Notes on nanobody variants against a metallopeptidase family protein

The target was a metallopeptidase family protein; the sequence used may be only one domain of it.

Target: MFPVSRERFEAAVMQAIEAIPAEFQPYLEDIHFLVADDSGLRLFGLYEGAGVLAETNLPPRITLFKDTHEHFAESWQELETQVRRTLEHEIGHHFQMGEQELPH

Starting nanobody, numbered sequentially along the chain: DVQLVESGGGLVQAGGSLGLSCAASGTTDGNVRMGWYRQAPGKQREMVATSSTTSENVYADSAKGRFTISRDNAKNTVYLQMNSLKPEDTAVYYCNYKQVGASGELEEYWGQGTQVTVSS

The structures and binding effects described here were computed from models, and none has been tested by experiment.

The starting nanobody served as the first parent sequence. Our model suggests that T50N, T54R, G104R and L106V, made together, strongly hinder recognition of the target. The parent sequence stood. Thr50 and Thr54, in the second binding loop (CDR2), had only grazed the target's Glu74, Glu78 and Arg85. In CDR3, Gly104 made a backbone hydrogen bond with the target's Phe44, while Leu106 paired with the backbone of Arg42 and lay against Arg42, Phe44, His71 and Phe72. No reliable placement emerged for the variant. The new arginine at 54 probably sat poorly near the target's own Arg85, though four substitutions together leave the blame unassigned.

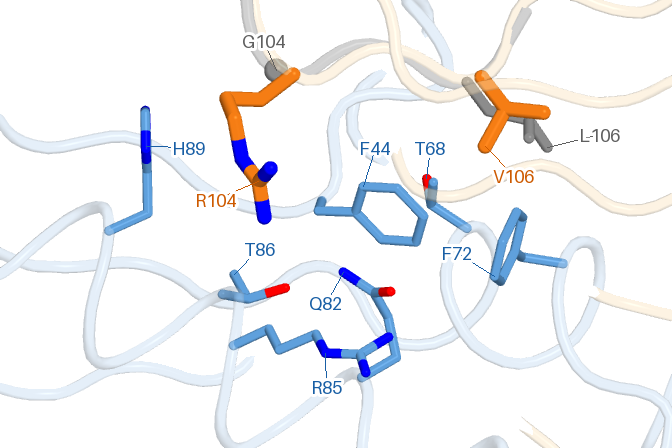
L106V and G104R near the target's Phe44, Phe72 and Arg85, with the old side chains in gray, the new ones in orange and the target's residues in blue. These views use one predicted model apiece and draw its polar contacts as dashes; the text goes by what most predictions agree on, which may be fewer bonds.

E108Y, applied to this binder, was predicted to yield a much looser binder of the target than the parent sequence, which was kept. Glu108, late in CDR3, had formed a salt bridge with the target's Arg42, and had hydrogen-bonded to and packed against His71. With tyrosine there, the model could not settle on a dependable pose. A likely reason is charge: tyrosine is neutral and cannot replace the salt bridge to Arg42.

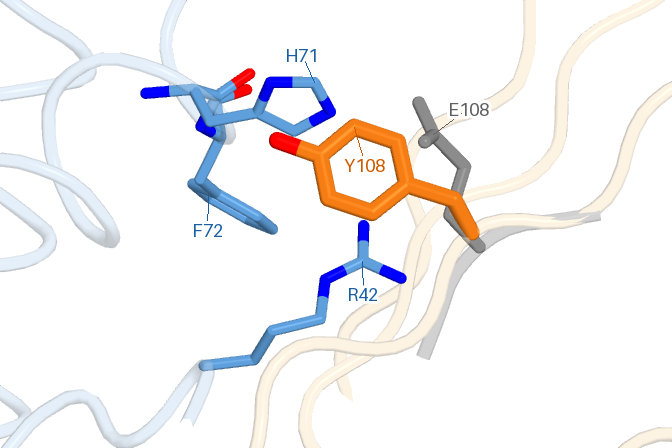
E108Y laid onto the earlier design's pose, with the target's Arg42, His71 and Phe72.

Consider R33Q. Relative to the parent sequence, the computed affinity of this variant for the target was greatly lowered, and the substitution was dropped. Arg33, in CDR1, had lain against the target's Glu74 and Glu78 and formed a salt bridge with Glu78. The glutamine variant gave no trustworthy pose. Glutamine is polar but uncharged, so the loss of a positive charge facing Glu78 is the probable cause.

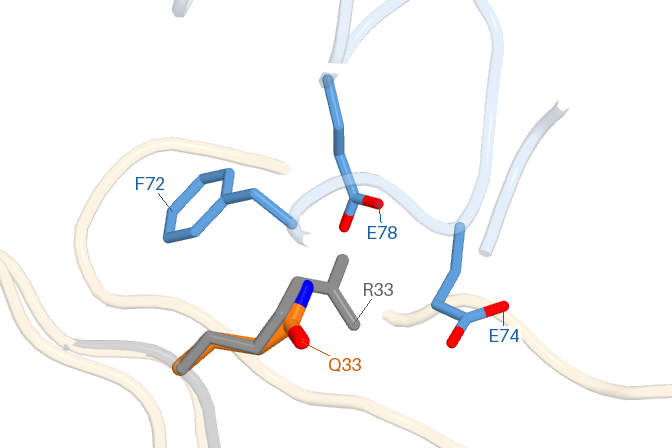
R33Q laid onto the earlier design's pose, with the target's Phe72, Glu74 and Glu78.

Here is the call for E56N, S103G, G104F and E105Q: predicted binding was up, and all four substitutions were carried into a new parent sequence. The most visible change was in CDR3. Phe104 kept the backbone hydrogen bond with the target's Phe44 and added side-chain packing on Phe44, Thr86 and His89, where glycine had no side chain to offer. Gln105 now packed on Leu43, which Glu105 had only brushed. Asn56, in CDR2, and Gly103 made slight contacts, much like their predecessors. The aromatic surface gained at 104 may account for much of the improvement, but the four were not separated.

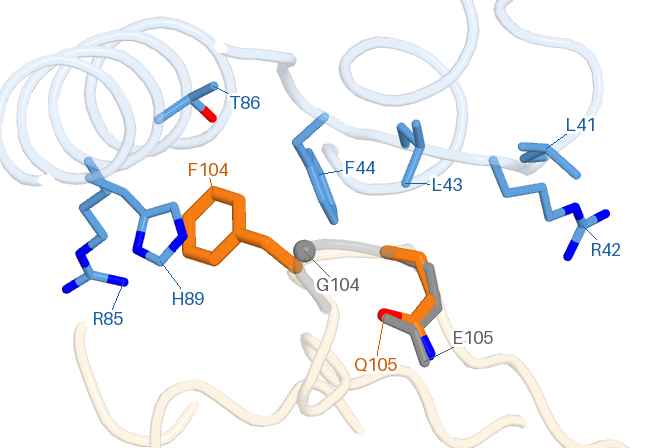
G104F and E105Q beside the target's Leu43, Phe44, Thr86 and His89.

Once T50L, S55N, F104Q and Q105D were made, the predicted interaction with the target was badly undermined relative to the parent sequence, which remained in place. In the parent, Ser55 of CDR2 hydrogen-bonded to the target's Glu78, Phe104 packed on Phe44, Thr86 and His89, and Gln105 packed on Leu43; Thr50 hardly reached Glu74. None of these contacts could be traced with confidence in the variant. Replacing aromatic Phe104 with polar glutamine plausibly cost packing against Phe44, but the set does not show which substitution mattered most.

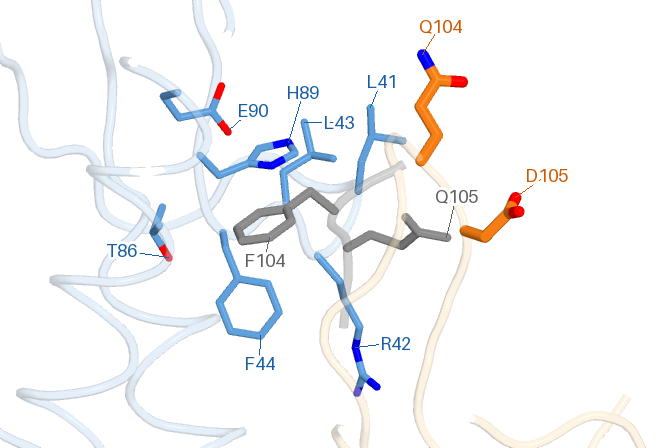
F104Q and Q105D laid onto the earlier design's pose, with the target's Leu43, Phe44, Thr86 and His89.

In the variant carrying T50I, G103D, F104L and L106E, the binder's modelled hold on the target was much weaker. The parent sequence was retained. Two CDR3 residues with broad contacts changed at once: Phe104, against the target's Phe44, Thr86 and His89, and Leu106, against Arg42, Phe44, His71 and Phe72. The model offered no firm position for their replacements. A charged glutamate in place of Leu106, beside two phenylalanines, looks unfavorable, although its share of the loss cannot be isolated.

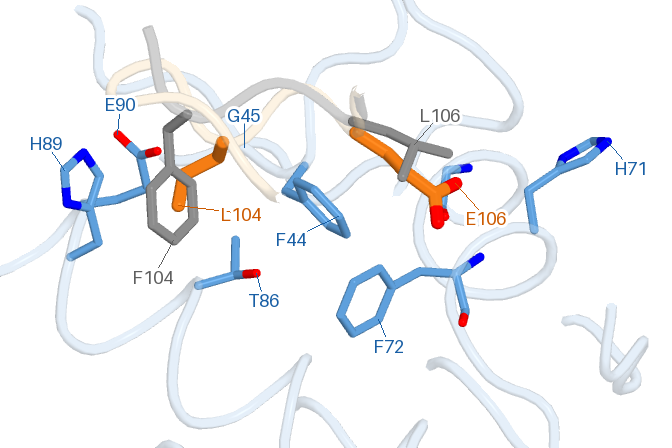
F104L and L106E laid onto the earlier design's pose, with the target's Phe44, His71, Phe72, Thr86 and His89.

Our model suggests that S52T hinders recognition of the target compared with the parent sequence, and the substitution was not kept. Ser52, in CDR2, had no lasting contact with the target, and Thr52 merely skimmed Glu78. The changes lay elsewhere: the binder's Tyr37 and Met47, both framework residues, lost their packing on Glu74, and Lys98 lost a hydrogen bond to the backbone of His71. Phe104 gained packing on Arg85. Threonine is slightly larger than serine, and that may have shifted neighboring parts of the binder.

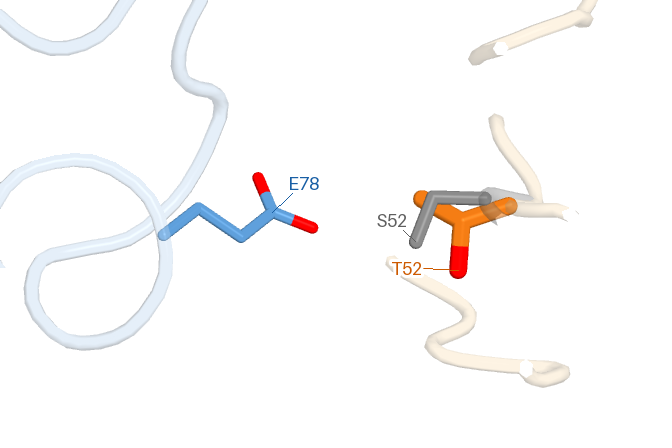
S52T near the target's Glu78.

L106N, applied to this binder, was predicted to yield a much looser binder of the target, so the parent sequence carried on. Leu106 in CDR3 had combined a backbone hydrogen bond with Arg42 and side-chain packing on the target's Arg42, Phe44, His71 and Phe72. The asparagine variant had no well-defined pose. Here the substitution stood alone, and the likely explanation is that a polar side chain is a poor replacement for a greasy one beside Phe44 and Phe72.

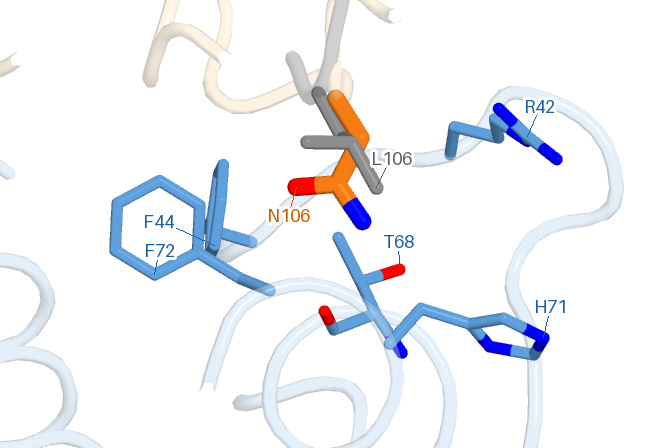
L106N laid onto the earlier design's pose, with the target's Arg42, Phe44, His71 and Phe72.

Consider R33N, K98M, G103I and L106Y. Relative to the parent sequence, the computed affinity of this variant for the target was greatly lowered; none of the four was adopted. In the parent, Arg33 bridged to the target's Glu78 and hydrogen-bonded to the backbone of Phe72, while Lys98 of CDR3 bridged to Glu74 and packed on Phe72. No credible pose showed what replaced them. The set removed two positive charges facing target glutamates, a probable contributor, though the changes at 103 and 106 blur the reading.

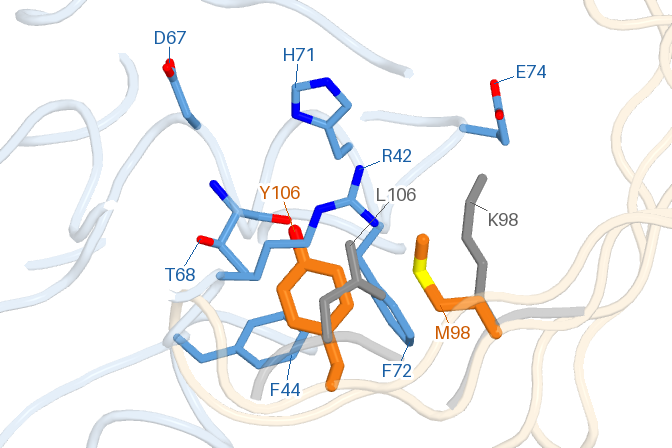
L106Y and K98M laid onto the earlier design's pose, with the target's Arg42, Phe44, His71, Phe72 and Glu74.

Here is the call for N31Q, T54D, V58T and F104G: predicted binding was down, and the parent sequence stayed. Some contacts grew. Gln31 in CDR1 hydrogen-bonded to the target's Arg85, Asp54 formed a salt bridge with that same arginine, and Thr58 kept its predecessor's packing on Glu74 while adding a hydrogen bond to Glu78. Against this, Gly104 held only the backbone bond with Phe44, and Gln105 lost its packing on Leu43. Losing the aromatic side chain at 104 may have outweighed the polar gains, but the combination does not prove it.

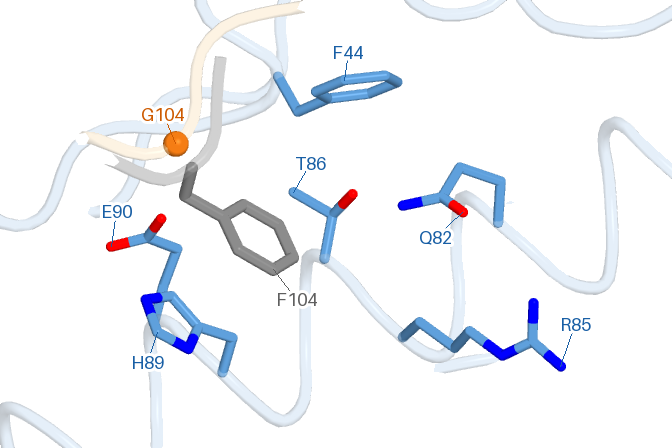
F104G near the target's Phe44, Arg85, Thr86 and His89.

Once R33I was made, the predicted interaction with the target was badly undermined compared with the parent sequence, which was kept. Arg33 had formed a salt bridge with the target's Glu78, hydrogen-bonded to the backbone of Phe72, and packed on Phe72 and Glu74. The model could not place the isoleucine variant reliably. Isoleucine has neither charge nor hydrogen-bonding groups in its side chain, so it probably left Glu78 without a partner.

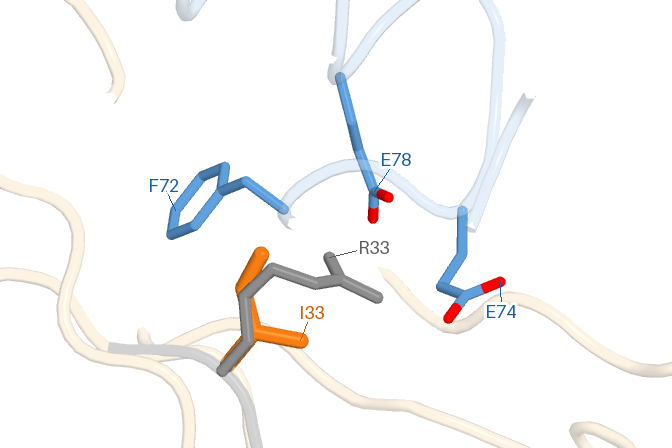
R33I laid onto the earlier design's pose, with the target's Phe72, Glu74 and Glu78.

In the R33K variant, the binder's modelled hold on the target was stronger, and lysine at 33 entered the new parent sequence. Lys33 preserved the salt bridge with the target's Glu78, the hydrogen bond to the backbone of Phe72 and the packing on Phe72. It gave up arginine's packing on Glu74, and Lys98 lost its hydrogen bond to the backbone of His71. Keeping the positive charge fits with the retained salt bridge, but the contacts do not explain why lysine should surpass arginine.

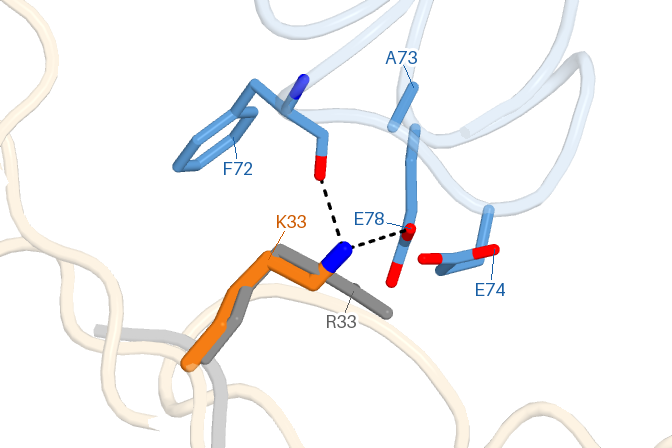
R33K near the target's Phe72, Glu74 and Glu78.

Our model suggests that T54E does not appreciably affect recognition of the target. The parent sequence, with Thr54, was left unchanged. Thr54 in CDR2 had hydrogen-bonded to and packed against the target's Arg85; Glu54 exchanged this for a salt bridge. Meanwhile, Leu106 lost its packing on Arg42. The opposite charges suit each other, but the new bridge perhaps only offset what was given up.

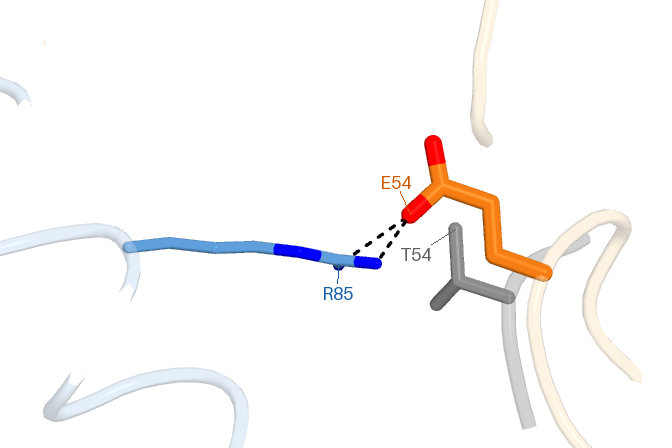
T54E beside the target's Arg85.

K33H, S55R, Q105F and L106Y, applied together to this binder, were predicted to yield a much looser binder of the target, and the parent sequence was retained. His33 still touched Phe72 and Glu78 but lost lysine's salt bridge to Glu78. Arg55 lost the serine's hydrogen bond to that glutamate. Phe105 still packed on Leu43, and Tyr106 kept all of leucine's contacts while adding Thr68. Yet Glu108 lost its salt bridge with Arg42 and its contacts with His71. The bulk of Tyr106 may have disturbed Glu108, though the other substitutions could also have contributed.

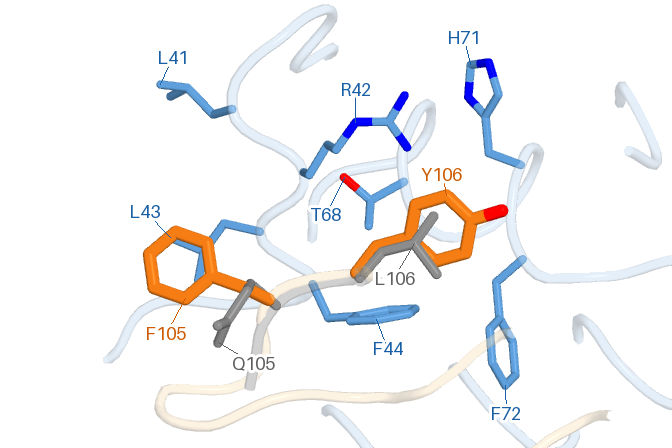
L106Y and Q105F among the target's Arg42, Leu43, Phe44, His71 and Phe72.

Consider N31Q, K33R, T54K and V100L. Relative to the parent sequence, the computed affinity of this variant for the target was greatly lowered, and all four were set aside. Lys33 had bridged to the target's Glu78, Thr54 had bonded to Arg85, and Val100 in CDR3 had packed on Phe44; Asn31 barely met Arg85. The model returned no dependable pose. Lysine at 54 would bring a positive charge toward positively charged Arg85, a plausible source of trouble, but the return to arginine at 33 was not tested alone here.

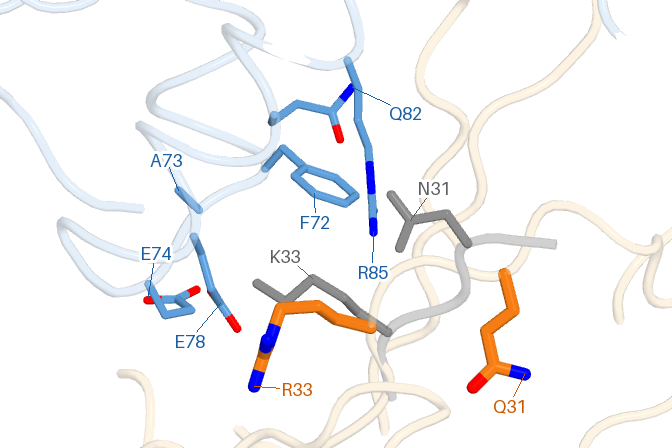
K33R and N31Q laid onto the earlier design's pose, with the target's Phe72, Glu78, Gln82 and Arg85.

Here is the call for T50V, V58L, F104Y and L106I: predicted binding was down, and the parent sequence was kept. Tyr104 retained most of phenylalanine's packing and gained hydrogen bonds to the target's Gln82 and the backbone of Arg85. Ile106 and Leu58 kept their predecessors' contacts and added Thr68 and Ser75 respectively. On the other side, Val50 touched Glu74 less than threonine had, and Thr54 lost its hydrogen bond to Arg85. These mixed changes do not clearly explain the decline.

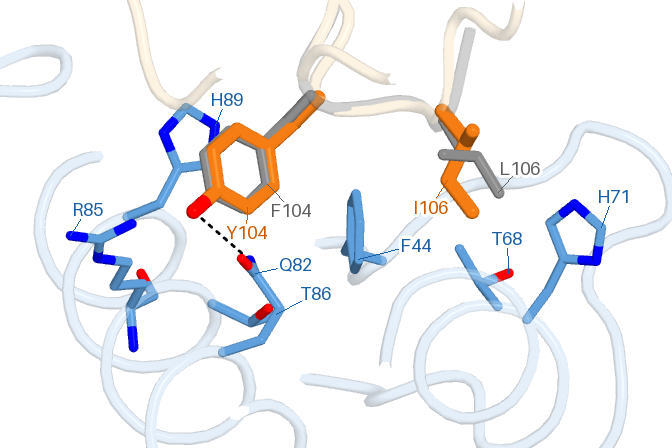
F104Y and L106I near the target's Phe44, His71, Gln82, Arg85 and His89.

Once V58S was made, the predicted interaction with the target was undermined, and the parent sequence retained valine. Val58, at the end of CDR2, had packed on the target's Glu74. Ser58 gave up that packing and made only a glancing contact with Glu78. Serine's smaller side chain probably offers too little surface here.

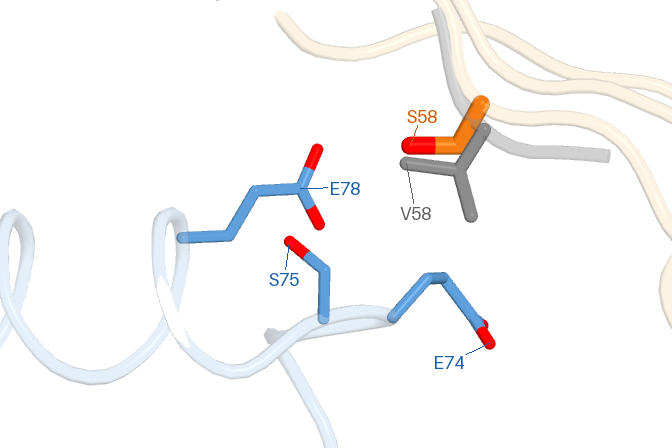
V58S near the target's Glu74, Ser75 and Glu78.

In the N31D variant, the binder's predicted hold on the target was essentially unchanged, and the parent sequence kept asparagine. Asn31 in CDR1 had scarcely touched the target's Arg85, whereas Asp31 formed a salt bridge with it. The charges match well, yet the added bridge brought no predicted benefit; the contacts alone do not say why.

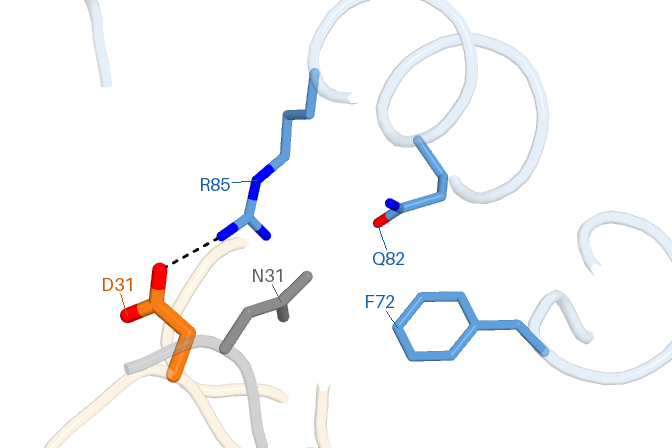
N31D near the target's Phe72, Gln82 and Arg85.

The overall best was therefore the parent sequence carrying E56N, S103G, G104F, E105Q and R33K. It was predicted to bind far better than the starting nanobody, with moderate confidence in its modelled interface.

Final nanobody: DVQLVESGGGLVQAGGSLGLSCAASGTTDGNVKMGWYRQAPGKQREMVATSSTTSNNVYADSAKGRFTISRDNAKNTVYLQMNSLKPEDTAVYYCNYKQVGAGFQLEEYWGQGTQVTVSS

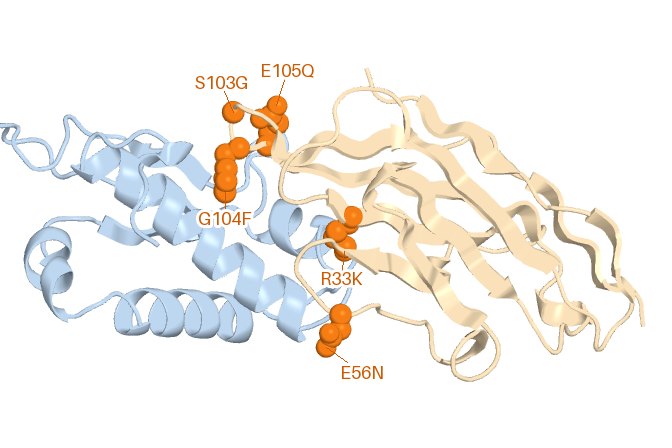
The whole final complex, with the target in pale blue, the binder in pale orange and the side chains that differ from the start as orange spheres.

Taken together, the predictions favor a binder that brings a positive charge to the target's Glu78 and a greasy CDR3 surface to Phe44 and Phe72. At 33, lysine was preferred over arginine, while neutral glutamine and isoleucine failed on their own. At 106, leucine is the safest choice: asparagine alone was very damaging, and valine, glutamate, tyrosine and isoleucine appeared only in sets that lost ground. Glutamate at 108 should stay, since it pairs with Arg42 and meets His71, and tyrosine was a poor substitute.

Phenylalanine at 104 appears useful against Phe44, Thr86 and His89, but every test there came with other substitutions. Valine at 58 supplies modest packing on Glu74 that serine loses. Serine at 52 is best left alone despite having no steady contact of its own. Near Arg85, an acidic residue at 31 or 54 was tolerated without gain, so another salt bridge there is no assured improvement; lysine or arginine at 54 appeared only in failing sets and is best avoided. Above all, the predictions favor protecting the contacts at 33, 106 and 108 before seeking new ones at the edge.